The target is transketolase from Pseudomonas, in a sequence that may represent just one domain of the protein. The site of interest combines a helical surface, where charged and hydrophobic side chains sit side by side, with neighbouring loops rich in acidic and polar residues.

Target sequence: MLGISESAVWVKAPSPEVGVVIVTRAGLPGYISERLRSAIDDWDQVAYLHVKQAHEFLEDWLRAESTQPAPNLDTQCHASQLLRSVSKGCYLLDIEESLSPQLTWLGSVYGHKLHVVRLGESELSTAAMDQQVEEILAKVSTLAKSILEERFIGV

The binder is a 122-residue nanobody, and it starts as: QVQLQESGGGLVQAGGSLRLSCAASGNNLSRVAVGWYRQAPGKEREFVAGIAVSGRTNYADSVKGRFTISRDNAKNTVYLQMNSLKPEDTAVYYCAVGFLSRFRNEDMYDYWGQGTQVTVSS

Residues are numbered sequentially along each chain, not by an antibody scheme. Every structure and every verdict on binding here comes from a prediction of the interface, and none has been checked by experiment. Each mutant is made from the best nanobody so far, the current lead, and compared with it.

We begin with Asn27 to Phe in CDR1 and Leu100 to Tyr in CDR3, which together give a predicted loss. Both add aromatic bulk, but neither the starting nanobody nor this mutant can be placed reliably on the target, so there are no trustworthy contacts to explain the result.

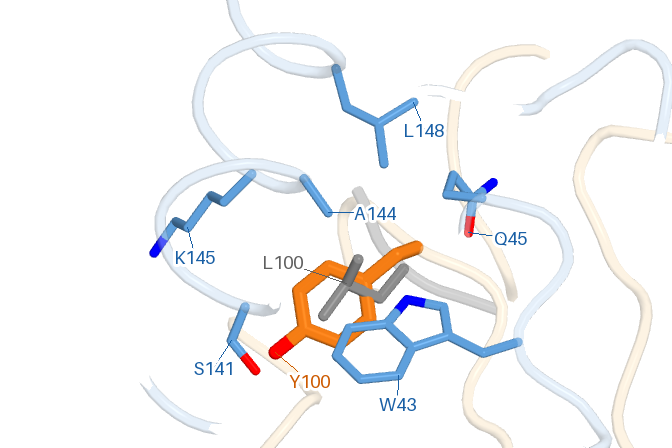
Leu100 to Tyr, with the old side chain in gray, the new one in orange and target residues including Trp43, Gln45 and Lys145 in blue. The close-ups each come from a single predicted structure, whose polar contacts are dashed; only those that persist from model to model count as bonds in the text.

Arg56 to Asn in CDR2, paired with Tyr111 to Leu in CDR3, is inferior by the score. The nanobody gives up a positive charge and an aromatic ring, and its position on the target remains uncertain.

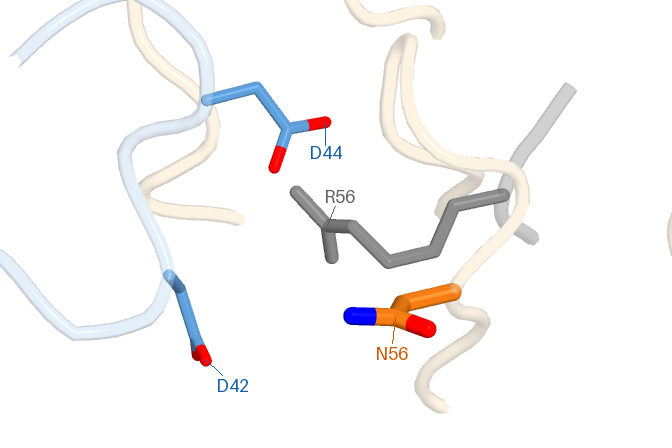
Arg56 to Asn, shown with the target's Asp42 and Asp44.

A mutant combining Asn28 to Arg in CDR1 with Val97 to Glu and Phe99 to Asn in CDR3 is expected to be a weaker binder. Making CDR3 more polar might remove useful hydrophobic surface, but without a dependable model of the complex that is only a guess.

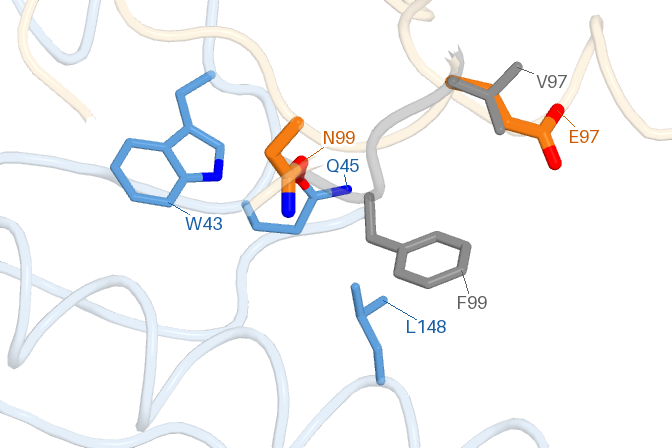
Phe99 to Asn and Val97 to Glu near the target's Trp43, Gln45 and Leu148, with the old binder overlaid on the new pose.

Changing Ser54 to Tyr, Arg56 to Phe and Leu100 to Ile produces a predicted loss. CDR2 acquires aromatic rings and the CDR3 side chain changes its branching, yet no clear binding mode emerges.

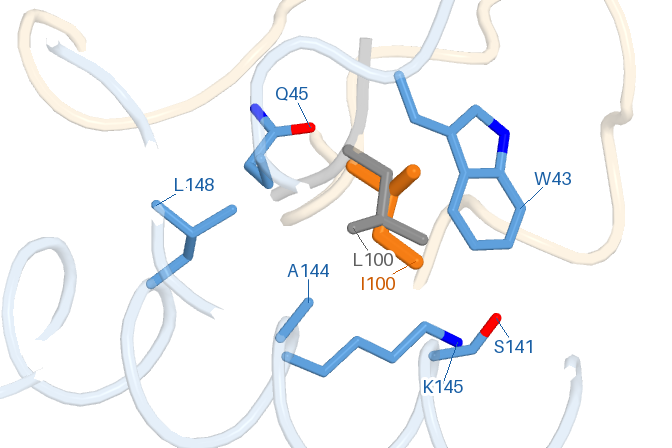
Leu100 to Ile among target residues including Trp43, Ser141 and Lys145.

With Val32 to Ala in CDR1, and Phe99 to Met and Leu100 to His in CDR3, the nanobody is inferior by the score. Hydrophobic side chains become smaller, more flexible or more polar, but the placement is too doubtful to say which change matters.

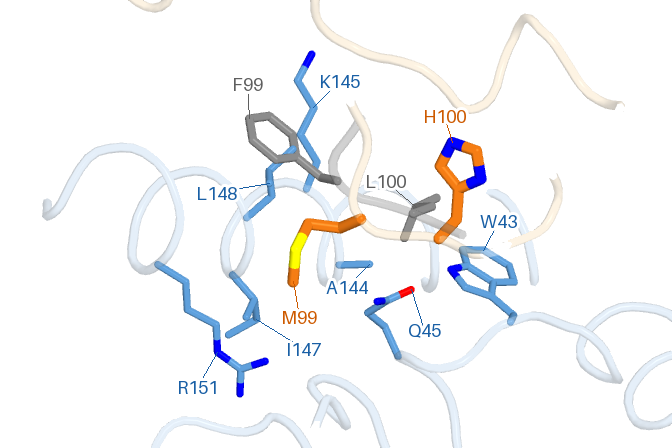
Phe99 to Met and Leu100 to His, with target residues including Trp43, Lys145 and Leu148.

Glu106 to Pro leaves the prediction about level. CDR3 loses a charge and gains a backbone constraint without settling on the target, and the starting design remains the current lead.

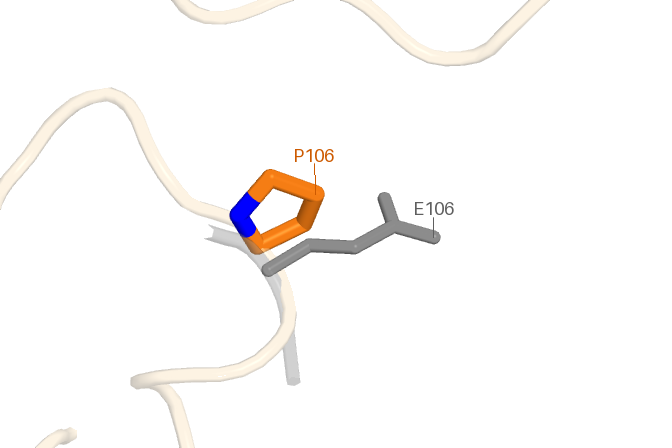
Glu106 to Pro, with no target residue near enough to be drawn.

Arg31 to Glu and Ala33 to Pro in CDR1, together with Asn58 to Asp in CDR2, bring a predicted gain. The complex can now be interpreted, though the new residues do little at the interface. Glu31 grazes the target's Arg151, Pro33 just reaches the target's Gln45, and Asp58 has no lasting contact.

Replacing a positive side chain near a target arginine may relieve repulsion, and proline may stiffen CDR1. Such faint contacts cannot settle the cause or single out a mutation. All three are carried forward.

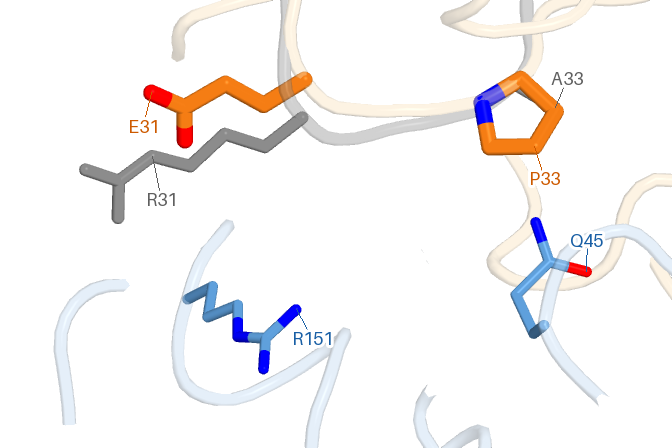
Arg31 to Glu and Ala33 to Pro, shown with the target's Arg151 and Gln45.

Val53 to Ile, a lone mutation in CDR2, is superior by the score. Valine already lies against the target's Glu17 and hydrogen bonds to it through the backbone. Isoleucine does the same, and its extra carbon also reaches Leu148 on the target helix, a natural partner for a hydrophobic side chain.

CDR3 adjusts as well. The backbone of Phe99 now bonds to the target's Gln45, Ser101 shifts its packing from target Asp44 to Gln45, and Arg102 bonds to the backbone of target Ala39. In exchange, Leu100 leaves target Gln45 and Tyr111 loses its hydrogen bond to target Glu149. A little more bulk seems to improve the fit across neighbouring loops, and Ile53 joins the current lead.

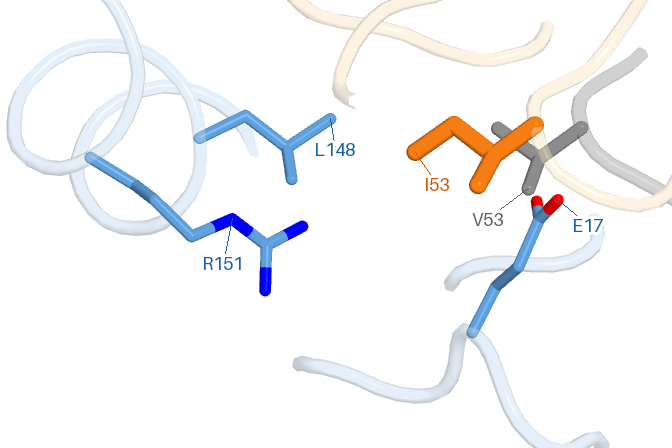
Val53 to Ile beside the target's Glu17, Leu148 and Arg151.

Phe99 to Tyr with Leu100 to Asn is expected to be a much weaker binder. In the current lead these CDR3 residues cover the target helix, with Phe99 against Lys145, Leu148, Glu149 and Phe152, and Leu100 against Ser141, Ala144 and Lys145. Even lysine and glutamate offer carbon-rich stems for such packing.

In the mutant, Tyr99 slides toward the target's Ser141 and Ala144, abandoning Glu149, Phe152 and the backbone bond to Gln45. Asn100 moves to target Trp43, and the binder's Ile53 loses target Leu148. Added polarity probably suits this patch poorly, although the two mutations cannot be separated.

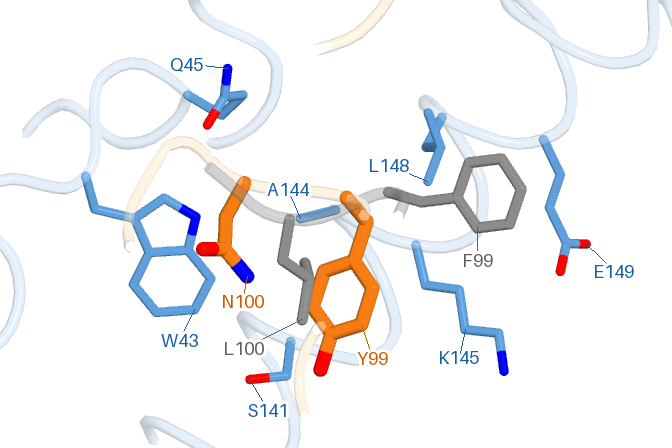
Phe99 to Tyr and Leu100 to Asn, with target residues including Trp43, Ser141, Lys145 and Leu148.

Mutating Asn27 to Trp in CDR1 causes a large predicted loss. Asparagine rests against the target's Phe152 and hydrogen bonds to its backbone, whereas tryptophan finds no stable contact. The binder's Val2 and Val97 also lose their hold on that phenylalanine. The likely lesson is that a compact amide fits this corner, and a bulky ring disturbs the whole cluster.

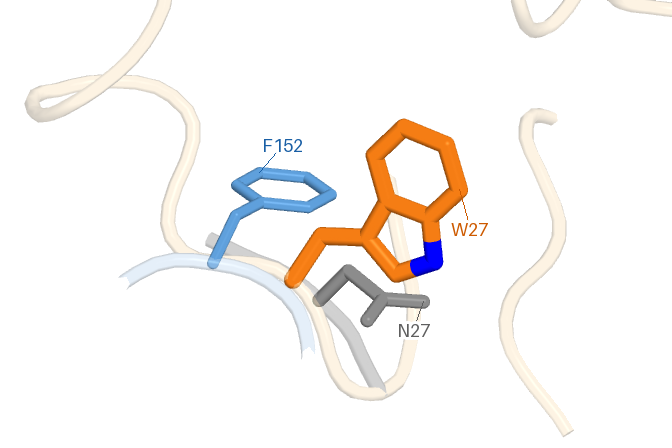
Asn27 to Trp next to the target's Phe152.

The CDR3 pair Phe103 to Leu and Met108 to Gly is expected to make a stronger binder. Neither position consistently touches the target, before or after. Nearby, the binder's Ser101 gains a hydrogen bond to the backbone of target Gln45, while its Leu100 lets go of target Ala144. Smaller side chains may allow the loop to settle differently, but the contacts offer no direct explanation. Both mutations are kept.

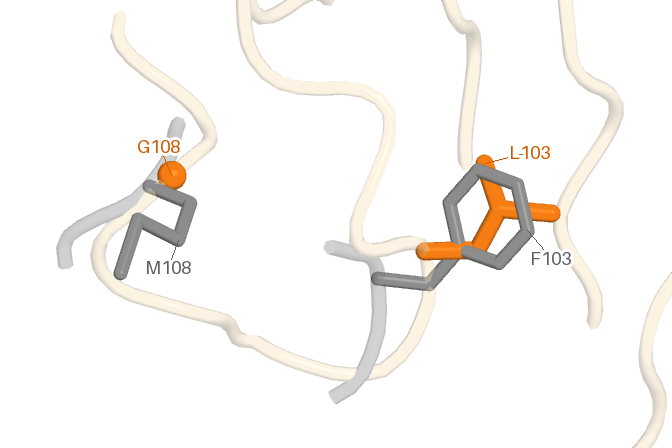
Met108 to Gly and Phe103 to Leu, with no target residue within drawing range.

Ala52 to Phe and Arg56 to Glu in CDR2, plus Tyr111 to Phe in CDR3, come out inferior by the score. Arg56 forms a salt bridge with the target's Asp44, and the glutamate replacing it makes no persistent contact. Phe52 only brushes target Glu17 despite its size, and Phe111 has a lighter touch on target Ile153 than tyrosine does. The binder's Ser101 also loses hydrogen bonds to target Asp44 and Gln45. Reversing a charge beside an acidic loop is a plausible cause, though it is not tested alone.

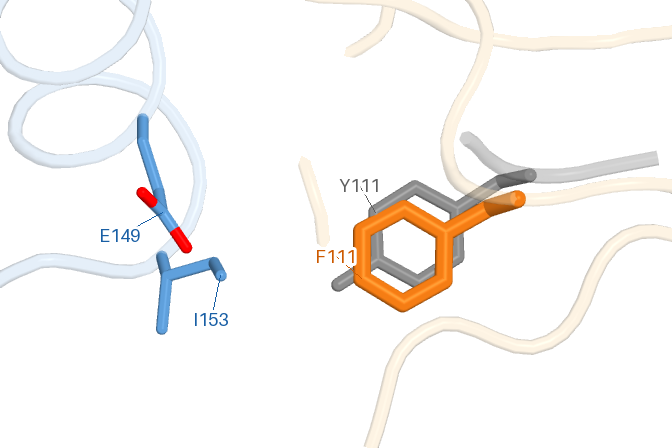
Tyr111 to Phe, shown with the target's Glu149 and Ile153.

Ser101 to Thr, Asn105 to Asp and Asp110 to Glu, all in CDR3, yield a predicted gain. Serine confines its hydrogen bonds to the target's Asp44 and Gln45. Threonine holds both through its own backbone, packs against them, and also reaches target Glu17 with packing and a side-chain hydrogen bond. Its added methyl group may help fill the space while orienting the hydroxyl.

Asp105 has no regular partner on the target. Glu110 preserves the salt bridge to target Lys145, though it lies close to the like-charged Glu149, and the binder's Arg102 gains a salt bridge to target Asp42. The credit belongs to the set, which becomes the current lead.

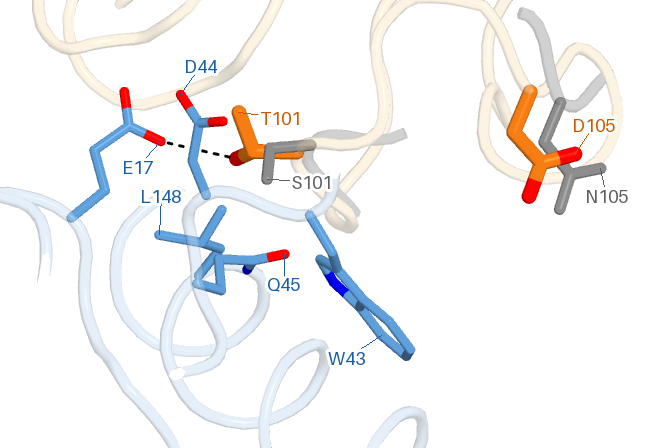
Ser101 to Thr and Asn105 to Asp, with target residues including Glu17, Asp44 and Gln45.

Taking Ile53 to Val and Thr101 to Ile gives a mutant that is far inferior by the score. Val53 still touches target Glu17 but lacks the backbone bond to it and the contact with Leu148. Ile101, having no hydroxyl, leaves the target's Glu17, Asp44 and Gln45 for Trp43, Ser141 and Lys145. Although CDR2 picks up other hydrogen bonds, the binder's Asn27 and Phe99 lose theirs. Undoing the earlier gain at position 53 probably contributes, and a purely hydrophobic residue at 101 may pull CDR3 out of place.

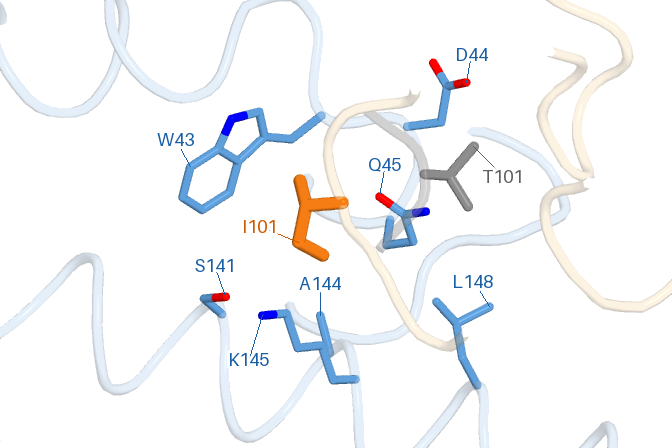
Thr101 to Ile amid target residues including Trp43, Gln45, Ser141 and Lys145.

For Ser54 to Thr, Arg56 to Lys and Phe99 to Tyr, the result is a large predicted loss. In CDR2, Thr54 bonds to target Glu17 through its side chain where serine uses its backbone, and Lys56 retains the salt bridge to target Asp44. Tyr99 keeps most of phenylalanine's contacts but loses target Ile153.

Elsewhere, the binder's Ile53 stops packing against target Glu17, its Thr101 stops bonding to that glutamate, and its Leu100 leaves target Ser141, while some new contacts form. These modest shifts do not fully explain so large a drop. Tyr99 has now appeared in two much poorer mutants, which casts suspicion on it without isolating it.

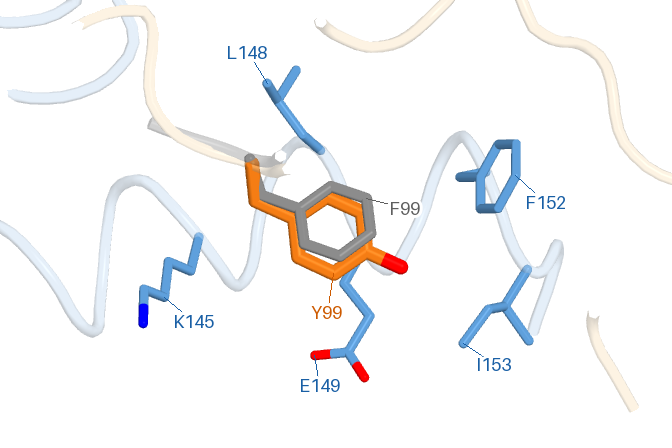
Phe99 to Tyr against the target's Lys145, Leu148, Glu149, Phe152 and Ile153.

A nanobody carrying Ser54 to Ile, Phe99 to Gly and Thr101 to Gln is expected to be a far weaker binder. Ile54 preserves serine's contacts with target Glu17. Gly99, with no side chain, only skims the surface, and Gln101 retains just the backbone bond to target Gln45. The whole nanobody shifts, with its Ile53 leaving target Leu148 and its Leu100 leaving target Ser141 and Lys145. Losing the aromatic anchor and the threonine's polar contacts together probably unseats it.

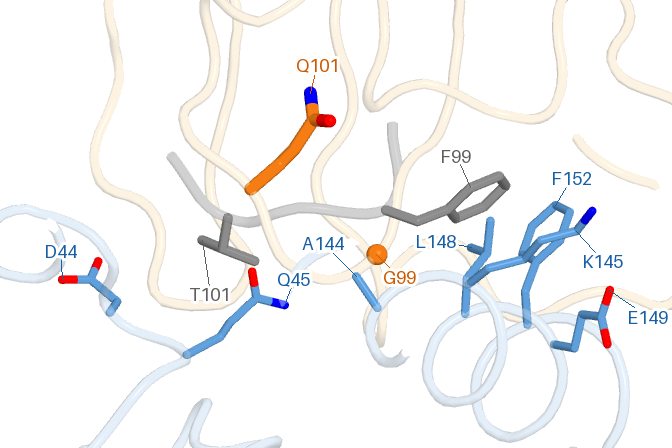
Phe99 to Gly and Thr101 to Gln, with target residues including Asp44, Gln45, Leu148 and Phe152.

Phe99 to Asn, Leu100 to Gln and Glu110 to Tyr add up to a steep predicted loss. Asn99 hydrogen bonds to the target's Glu149 but gives up Leu148, Phe152, Ile153 and the bond to Gln45. Gln100 holds only target Lys145. Tyr110 trades the salt bridge with that lysine for packing against target Glu149, and the binder's Thr101 loses bonds to target Glu17 and Asp44. A new hydrogen bond and relief from a like charge apparently cannot repay all that is lost.

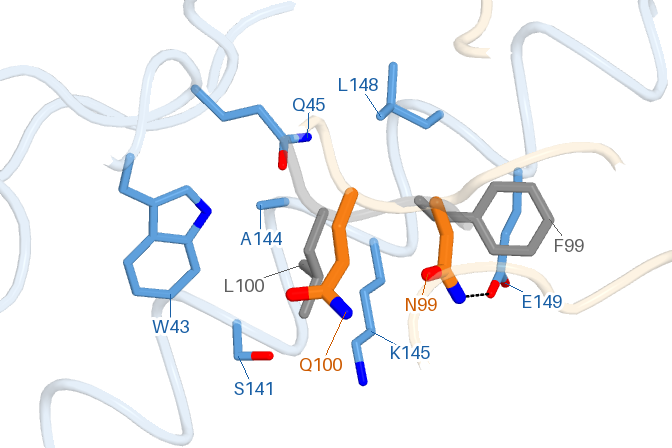
Phe99 to Asn and Leu100 to Gln near target residues including Ser141, Lys145, Leu148 and Glu149.

On its own, Leu100 to Phe is far inferior by the score. The ring keeps leucine's contacts with the target's Ser141 and Lys145 and adds Trp43. Next door, however, the binder's Thr101 loses its hydrogen bond to target Glu17 and now meets the backbone of target Asp44 with its side chain instead of its own backbone. The larger residue seems to gain contact at the expense of its neighbour's geometry, and leucine stays.

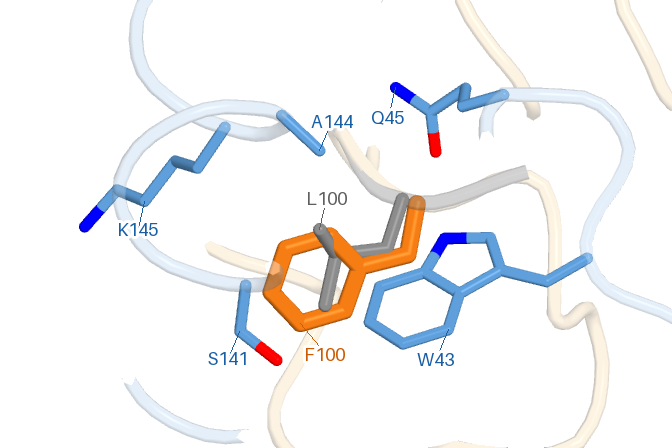
Leu100 to Phe, with target residues including Trp43, Ser141 and Lys145.

The best design overall carries Arg31 to Glu, Ala33 to Pro, Val53 to Ile, Asn58 to Asp, Ser101 to Thr, Phe103 to Leu, Asn105 to Asp, Met108 to Gly and Asp110 to Glu. It has a confidently modelled interface and is expected to be a much stronger binder than the starting nanobody.

Final sequence: QVQLQESGGGLVQAGGSLRLSCAASGNNLSEVPVGWYRQAPGKEREFVAGIAISGRTDYADSVKGRFTISRDNAKNTVYLQMNSLKPEDTAVYYCAVGFLTRLRDEDGYEYWGQGTQVTVSS

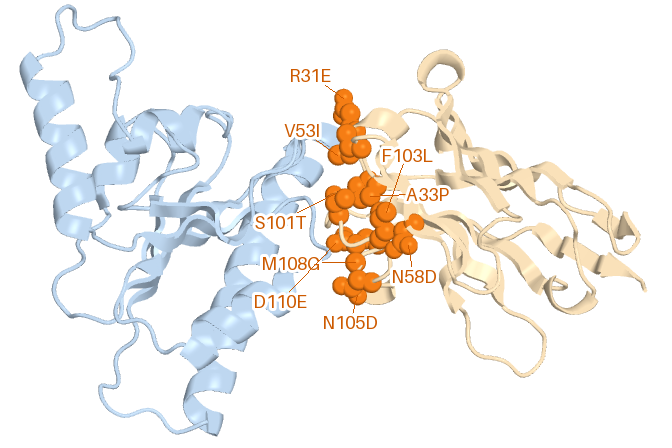
The whole final complex, with the target in pale blue, the binder in pale orange and the side chains that differ from the start as orange spheres.

Against this target, the predictions favor a binder that lays hydrophobic side chains on the helix and offers polar groups to the adjoining loops. For the helix, that means Phe99 spanning the target's Lys145 to Ile153, supported by medium-sized aliphatic residues at Leu100 and Ile53. The target's Phe152 is also met by the binder's Val2, Val32 and Val97, and by a compact Asn27 that bonds to its backbone.

For the loops, they favor a small hydroxyl-bearing residue at binder position 101, threonine in the best design, linking the target's Glu17, Asp44 and Gln45. The backbone at binder positions 53 and 54 also holds that glutamate. Complementary charges complete the modelled interface, with the binder's Arg56, Arg102 and Glu110 facing the target's Asp44, Asp42 and Lys145, respectively.

The clearest things to avoid, each seen as a single mutation, are tryptophan at binder position 27 and phenylalanine at 100. Combined mutants also argue against smaller or more polar residues at 99, polar ones at 100, larger ones at 101 and a negative charge at 56. At the heart of this interface, the predictions reward small extensions that keep a side chain's chemical character and preserve the hydrogen-bond network around it.